# Changing a nanobody against an Emiliania huxleyi lipocalin-domain protein

Our target was a lipocalin/cytosolic fatty-acid binding domain-containing protein from Emiliania huxleyi.

Target sequence: MPSAVKDVEIAEGVVTHTYTLLKMIKVKQTLDPAATEPVEGSENGDRVLLLARWDADTCSLVFHKTFPDRQLVETMTNAVSEDGATMTVTLTTTSKGGQSVTTVDTFSRARDSKRWSSG

Starting nanobody, numbered sequentially along the chain: QVQLQESGGGLVQPGGSLRLSCAASGSISNSDIVGWYRQAPGKQREPVAISRYLGLGYYAEPVKGRFTISRDNAQNKVYLQMNSLKPEDTAVYYCWLYDYSKRSESWGQGTQVTVSS

Modelled complex:
Amino acid sequence: MPSAVKDVEIAEGVVTHTYTLLKMIKVKQTLDPAATEPVEGSENGDRVLLLARWDADTCSLVFHKTFPDRQLVETMTNAVSEDGATMTVTLTTTSKGGQSVTTVDTFSRARDSKRWSSG
Amino acid sequence: QVQLQESGGGLVQPGGSLRLSCAASGSISNSDIVGWYRQAPGKQREPVAISRYLGLGYYAEPVKGRFTISRDNAQNKVYLQMNSLKPEDTAVYYCWLYDYSKRSESWGQGTQVTVSS
Repeated sequence: MPSAVKDVEIAEGVVTHTYTLLKMIKVKQTLDPAATEPVEGSENGDRVLLLARWDADTCSLVFHKTFPDRQLVETMTNAVSEDGATMTVTLTTTSKGGQSVTTVDTFSRARDSKRWSSG
Repeated sequence: QVQLQESGGGLVQPGGSLRLSCAASGSISNSDIVGWYRQAPGKQREPVAISRYLGLGYYAEPVKGRFTISRDNAQNKVYLQMNSLKPEDTAVYYCWLYDYSKRSESWGQGTQVTVSS
């Protein structure tokens, strides 16, 4: 994958997720995984509805994004390995017409770091 | 390896518009990331815009709201619509493609954009 960094911080039940691509393109999200209603936000000028949830069956933090002006839905599944050193990120983007694209990327970190790097 | 060739650069007055095109020699997959970089004289090459599936675009801060990336996978083309151009947009613009299946990138040769009175 292109050079990417994820900073993930969990404080008082709230997740702050910052994704930096190519050292210049940054997306930041702060979400409550217990929320039942989407939060309206913006991603690079596109209106987005954001919902986060913890999936206990897969031990994964799942971000669900709806881009109403583009008629797109995006699901990002962030699964941390048993040893805590690797994060597998599965990103699925689905159009209104049912076309879907899935990519899988691997990030790693030093022990207990909040910063994950691609590769 | 996909080969990329840019076109559509030129000289334009401030406030004007240009549309850059990039022709790919092979198929562009829905999973591929496509984009545009630029390099001004004396500066490092920097990303301008990238597009993932279905034209979901990501833009560097100086160009947000002014530039629009798009892609036509059926015709193996990538575009950059540049509006409200400023002198600081003067640069050589490079088409870029990241092939997810091969984990490799391809670059075009560049096209000059000059924004001057």

Every structure and verdict here came from computation, and none from a binding measurement.

## 1. Tyr53Arg and Leu56Met

We began with Tyr53Arg and Leu56Met in the binder's CDR2, and the calculation was indifferent. Tyr53 had rested against target Gln99 and Val101, whereas arginine reached Leu91 and Thr93. Methionine, hydrophobic like leucine, kept target Phe67 and Leu72. The starting design remained the current lead.

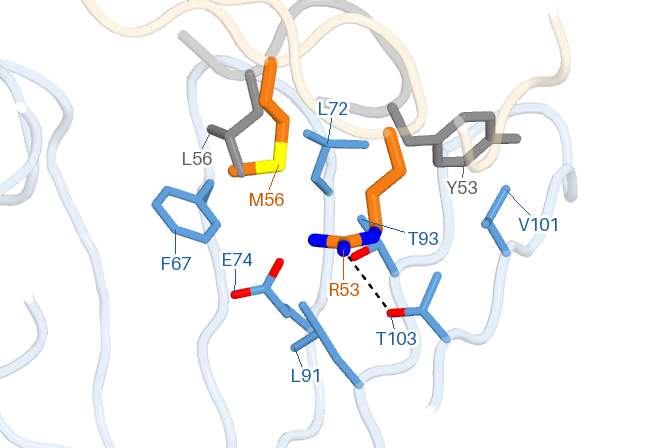
Tyr53Arg and Leu56Met are shown near target Phe67, Leu72, Leu91 and Thr93, with old side chains gray, new ones orange and target residues blue. Here and below, any dashes link polar atoms that lie close in one sampled model; the text goes by what most predictions agree on, which may be fewer bonds.

## 2. Tyr58Arg and Tyr98Trp

Next came Tyr58Arg in CDR2 and Tyr98Trp in CDR3, which the calculation favored. Both were carried forward. Arg58 still lay against target Ile25, and replaced a hydrogen bond to Glu43 with a salt bridge. Trp98 kept target Met1 and Pro2 but gave up a hydrogen bond to the Met1 backbone. Pairing opposite charges plausibly helped, though either change could have been responsible.

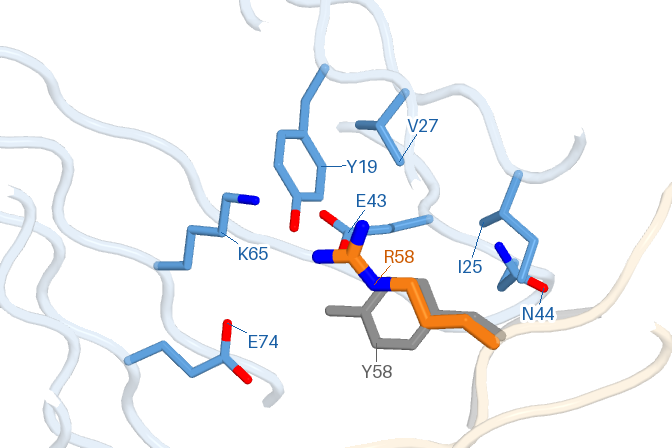
Tyr58Arg is shown with target Ile25, Glu43 and Asn44.

## 3. Ser31Asn and Ile50Pro

The calculation disfavored Ser31Asn in CDR1 combined with Ile50Pro in CDR2. Asparagine, like serine, only skimmed target Val101 through Thr103. Proline exchanged target Leu21 for Leu22 while keeping Ile25, and binder Leu54 lost target Thr93. Proline restricts the backbone and may have disturbed CDR2, but we could not separate the two changes.

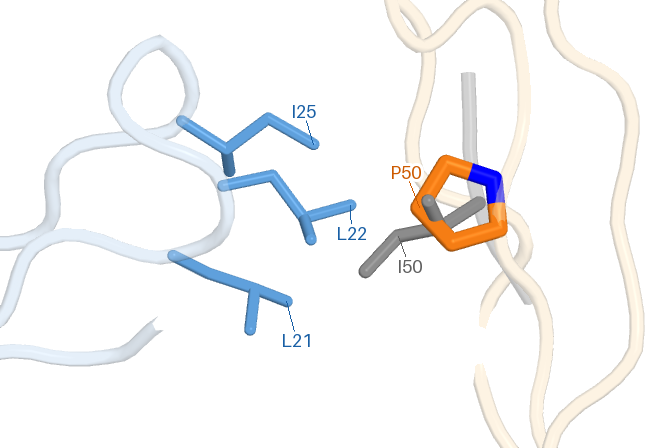
Ile50Pro is shown beside target Leu21, Leu22 and Ile25.

## 4. Tyr100Ile

On its own, Tyr100Ile in CDR3 was disfavored. Tyrosine had leaned on target Thr103 and hydrogen-bonded to the Val104 backbone. Isoleucine, shorter and without a polar group, merely grazed Thr103. The inference was that this strand of the target called for reach and a hydrogen-bonding partner.

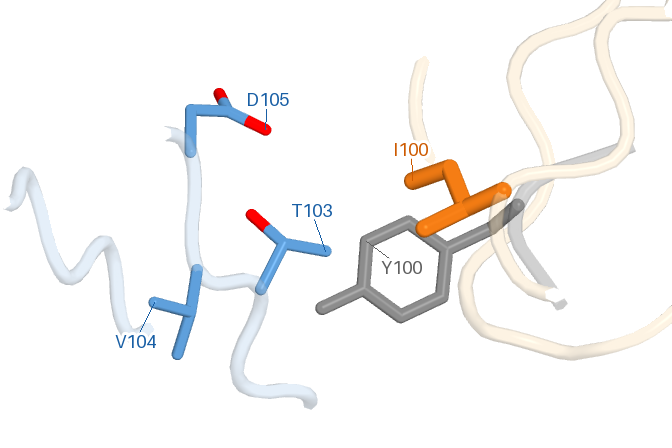
Tyr100Ile is shown against target Thr103, Val104 and Asp105.

## 5. Ile33Asp and Tyr59Met

Ile33Asp in CDR1 with Tyr59Met in CDR2 was strongly disfavored by the calculation. Ile33 had sat against target Pro2, and the backbone of Tyr59 had hydrogen-bonded to target Asn44. Afterward, the binder could not be placed reliably. A charge beside a nonpolar proline ring could be costly, but that remained conjecture.

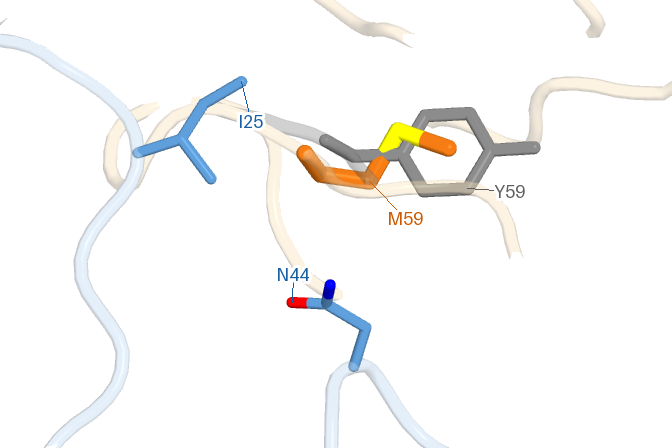
Tyr59Met is shown near target Ile25 and Asn44.

## 6. Tyr100Arg

Tyr100Arg came out level with the current lead and was not kept. Arginine preserved the contact with target Thr103 and traded the Val104 backbone bond for a salt bridge to Asp105. One polar attachment apparently stood in for another, so a new salt bridge did not guarantee a gain.

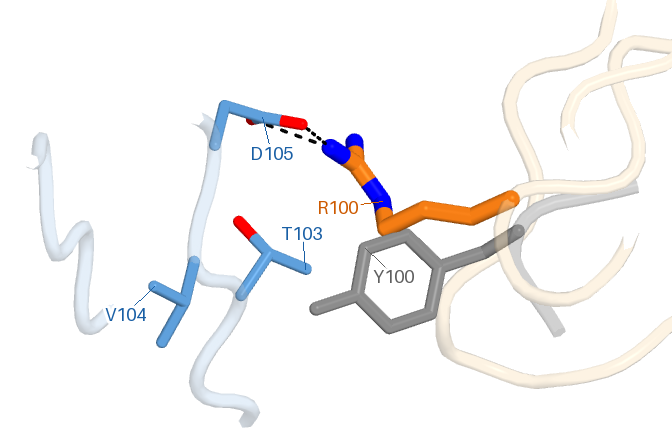
Tyr100Arg is shown with target Thr103, Val104 and Asp105.

## 7. Ile50Val

The calculation had no preference about Ile50Val, so isoleucine stayed. It had nestled against target Leu21 and Ile25, while valine, one carbon smaller, only brushed those residues and Leu22. This hydrophobic patch seemed to tolerate a looser fit.

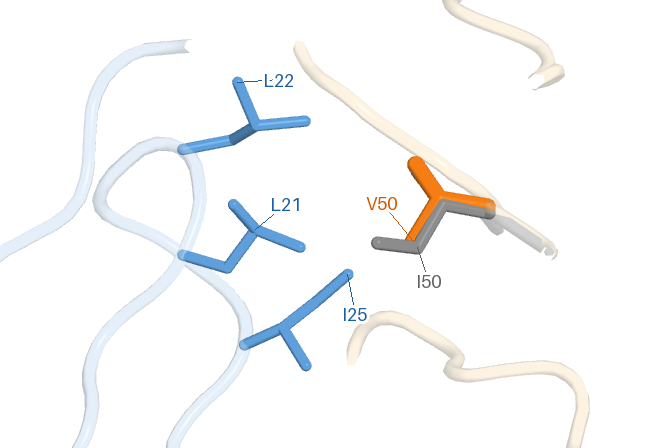
Ile50Val is shown beside target Leu21, Leu22 and Ile25.

## 8. Tyr100Gln

Tyr100Gln was neither favored nor disfavored, and the current lead stood. Glutamine gave up tyrosine's contacts with target Thr103 and Val104, but its amide hydrogen-bonded to Asp105. Set beside isoleucine and arginine, this suggested that a polar link mattered more here than an aromatic ring.

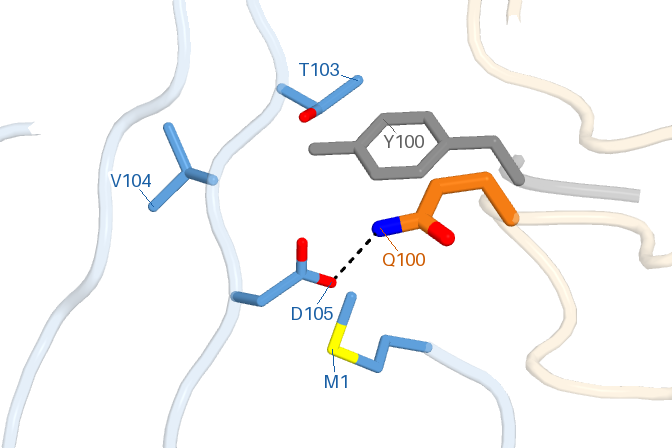
Tyr100Gln is shown near target Thr103, Val104 and Asp105.

## 9. Tyr59Gly and Tyr100Trp

Together, Tyr59Gly and Tyr100Trp were heavily disfavored. The tyrosines had linked the binder to target Asn44 and Val104 respectively, and no dependable arrangement of the complex emerged without them. Glycine may have loosened CDR2, or tryptophan may have been too bulky, but there were no trustworthy new contacts to tell us.

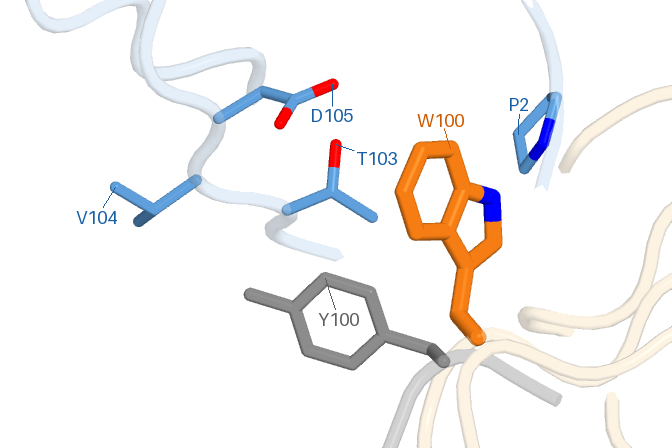
Tyr100Trp is shown near target Pro2, Thr103, Val104 and Asp105.

## 10. Ser31Phe and Leu54Phe

Ser31Phe in CDR1 and Leu54Phe in CDR2 were disfavored as a pair. Phe31 settled onto target Val101, which serine had hardly reached. Phe54 kept leucine's contacts with target Thr93 and Gln99 through Val101, adding Leu72 and Ser95. Meanwhile, binder Arg52 lost target Leu91, and binder Leu56 lost Asp46. The larger rings may have gained surface at their neighbors' expense.

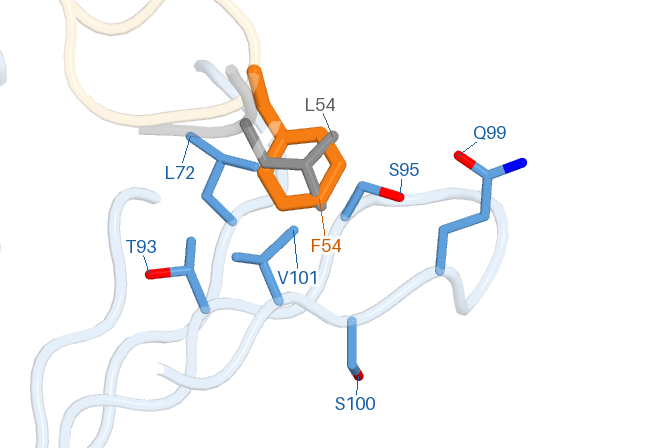
Leu54Phe is shown among target Leu72, Thr93, Ser95, Gln99 and Val101.

## 11. Gly55Ala

With Gly55Ala in CDR2, the calculation saw little difference, and glycine was retained. Glycine had only just reached target Glu74 and Thr93, and alanine was similarly marginal against Leu72 and Glu74. There was apparently room for a methyl group but little for it to do.

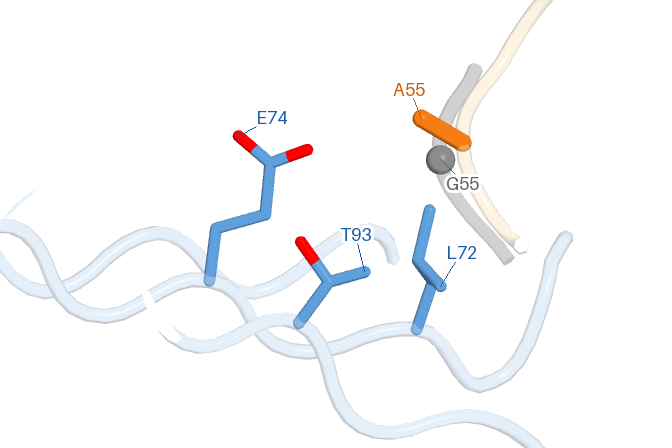
Gly55Ala is shown near target Leu72, Glu74 and Thr93.

## 12. Arg52Lys and Tyr53Phe

The calculation favored the neighboring CDR2 changes Arg52Lys and Tyr53Phe, and both joined the current lead. Arg52 had touched target Leu91 and hydrogen-bonded to Thr103; lysine instead formed a salt bridge with Glu74. Tyr53 had scarcely met target Gln99, but phenylalanine lay across Leu91, Thr93, Val101 and Thr103. Binder Leu54 also picked up target Leu72 and Thr94.

Removing the hydroxyl may have let the ring settle on this largely nonpolar surface, with lysine leaving it room. Neither change was tested alone.

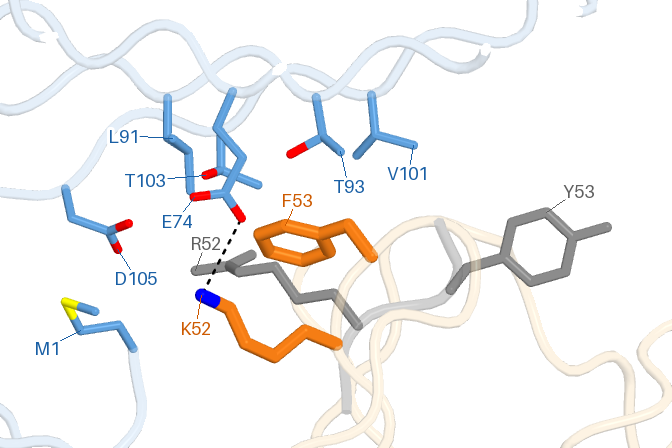
Arg52Lys and Tyr53Phe are shown with target Glu74, Leu91, Thr93, Val101 and Thr103.

## 13. Ser31Lys

Ser31Lys was favored by the calculation and carried forward. Serine had barely reached target Val101, while the longer lysine lay against Thr103. Binder Asn30 gained target Val101, and binder Tyr100 shifted its hydrogen bond from target Asp105 to the Val104 backbone. Lysine formed no salt bridge, so its benefit may have come from packing and these nearby adjustments.

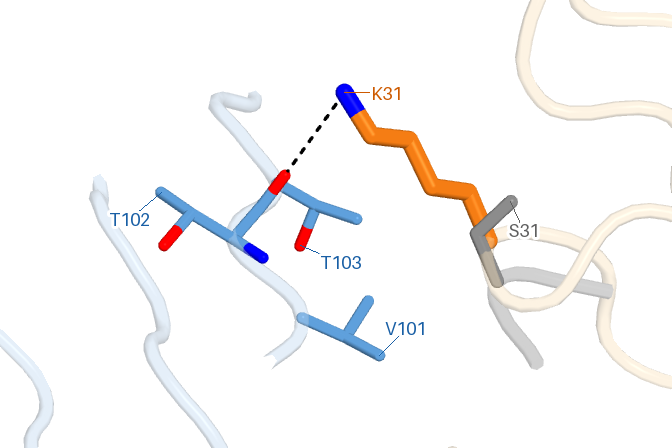
Ser31Lys is shown along target Val101, Thr102 and Thr103.

## 14. Leu56Val and Arg103Lys

Leu56Val in CDR2 with Arg103Lys in CDR3 was disfavored. Valine kept target Phe67 and Arg70 but fell short of Leu72. Lysine preserved arginine's salt bridge to target Asp105 without its hydrogen bond to the Val104 backbone. Binder Lys52 also lost its bridge to target Glu74. Both changes looked conservative, yet each removed a contact that may have mattered.

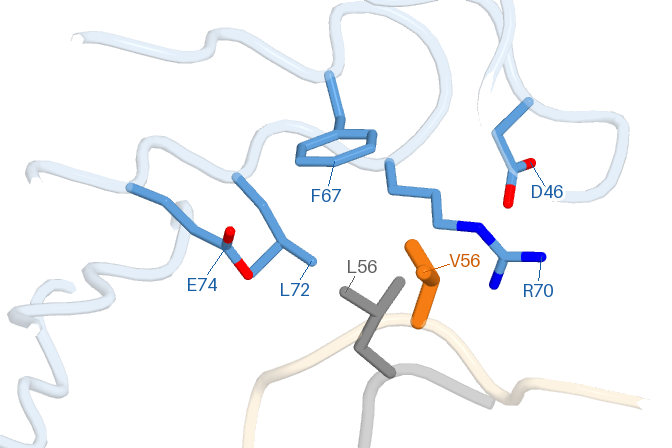
Leu56Val is shown beside target Phe67, Arg70 and Leu72.

## 15. Arg58Tyr and Arg103Lys

The calculation disfavored Arg58Tyr paired with Arg103Lys. In the current lead, Arg58 formed salt bridges with target Glu43 and Asp46. Tyrosine touched the same Ile25, Glu43 and Asn44, but its only polar link was a hydrogen bond to Glu43. Lys103 again missed the target's Val104 backbone. Arginine's broad, charged tip probably suited these sites, although the cost could not be apportioned.

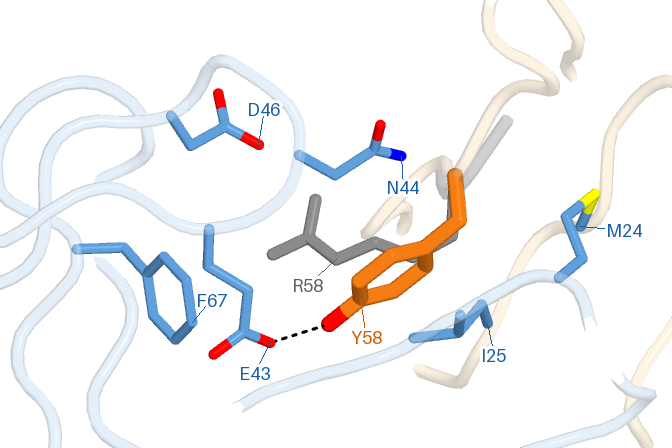
Arg58Tyr is shown with target Ile25, Glu43, Asn44 and Asp46.

## 16. Phe53Tyr and Tyr59Leu

Phe53Tyr and Tyr59Leu, both in CDR2, were disfavored by the calculation. With its hydroxyl restored, the ring left the target's Leu91 and Val101 patch and hydrogen-bonded to Gln99. Leu59 lost the backbone bond to target Asn44 and only grazed Met24. The bridge from binder Lys52 to target Glu74 disappeared too. The new hydrogen bond seemingly could not repay these losses.

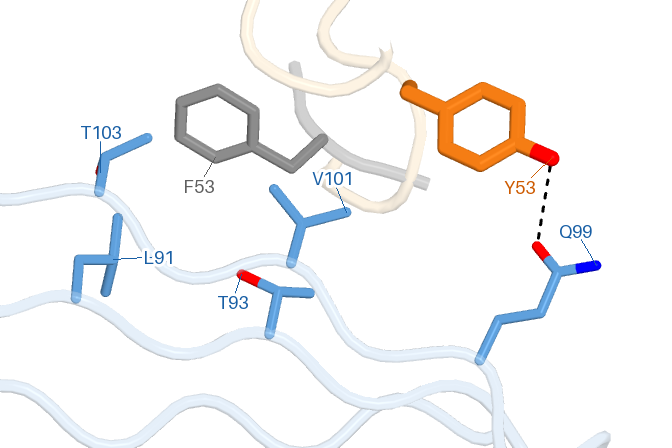
Phe53Tyr is shown near target Leu91, Thr93, Gln99, Val101 and Thr103.

## 17. Phe53Trp and Trp96Phe

Phe53Trp in CDR2 with Trp96Phe in CDR3 was disfavored. Trp53 rested on target Gln99 and Val101, abandoning Leu91, Thr93 and Thr103, and binder Lys52 again lost target Glu74. The smaller Phe96 kept target Leu22 but lost Pro2. Ring size may have mattered in opposite directions at the two positions.

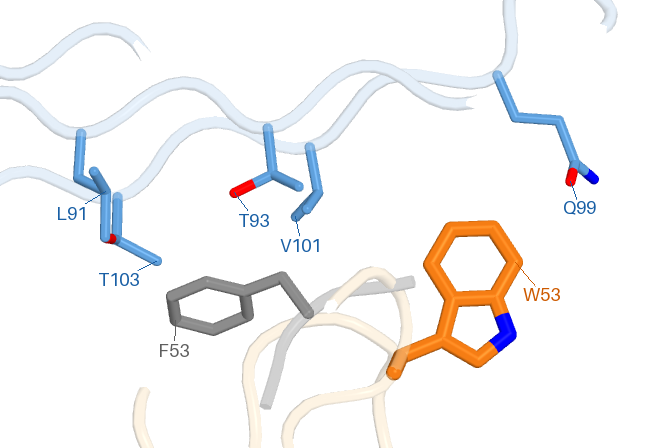
Phe53Trp is shown near target Leu91, Thr93, Gln99, Val101 and Thr103.

## 18. Lys31Ile and Arg58Tyr

The calculation strongly disfavored Lys31Ile combined with Arg58Tyr. Isoleucine still touched target Thr103, as lysine had, while Tyr58 gave up the salt bridges to target Glu43 and Asp46. Binder Phe53 lost target Thr103, and binder Tyr100 lost its Val104 backbone bond. Removing positive charge may have hurt, but the contacts did not fully explain so large a drop.

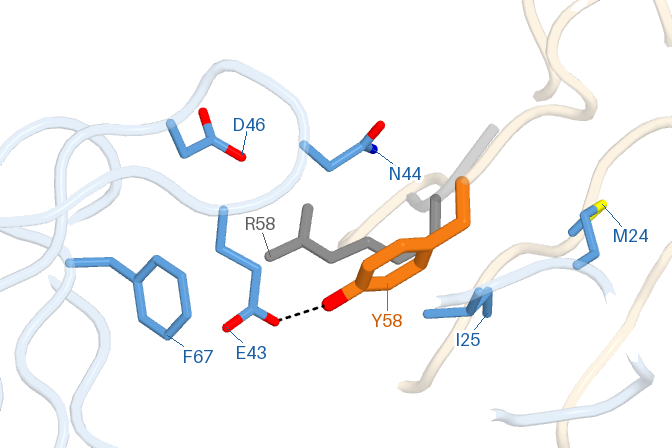
Arg58Tyr is shown beside target Ile25, Glu43, Asn44 and Asp46.

## What the predictions favored

The best design came from round 13 and carried Ser31Lys, Arg52Lys, Tyr53Phe, Tyr58Arg and Tyr98Trp. The calculation favored it over the start by a wide margin and predicted its interface confidently.

Final sequence: QVQLQESGGGLVQPGGSLRLSCAASGSISNKDIVGWYRQAPGKQREPVAISKFLGLGRYAEPVKGRFTISRDNAQNKVYLQMNSLKPEDTAVYYCWLWDYSKRSESWGQGTQVTVSS

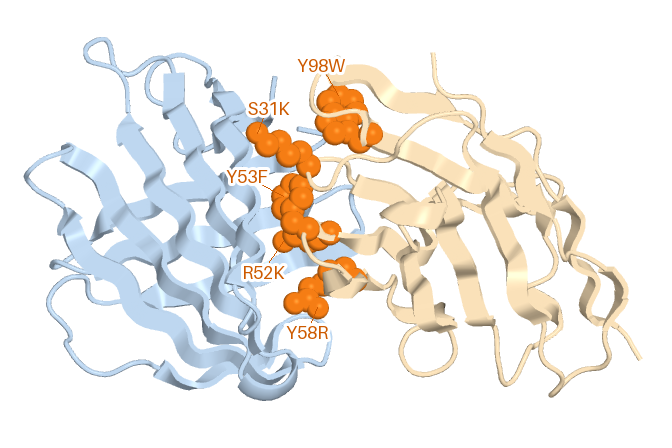
The final complex is shown with the target pale blue, the binder pale orange and side chains that differ from the start as orange spheres.

The predictions favored a binder that met the target's acidic residues with positive charges: Arg58 at Glu43 and Asp46, Lys52 at Glu74, and Arg103 at Asp105. Between them, CDR2 supplied hydrophobic side chains, with Phe53 on the target's Leu91 and Val101 patch, Leu54 over Thr93, and Leu56 against Phe67 and Leu72. Binder Ile33, Trp96 and Trp98 covered the target's N-terminus.

Along target Thr103 to Asp105, the calculation preferred lysine to serine at binder position 31, the only gain traced to a single change. Position 100 accepted tyrosine, arginine or glutamine, all able to make a polar link, but isoleucine was disfavored. Position 50 accepted isoleucine or valine.

The other warnings came from paired changes and were less certain. The predictions argued against replacing Tyr59, putting aspartate at 33 or proline at 50, enlarging 53 or 54, shrinking 56 or 96, and giving up either arginine at 58 or 103.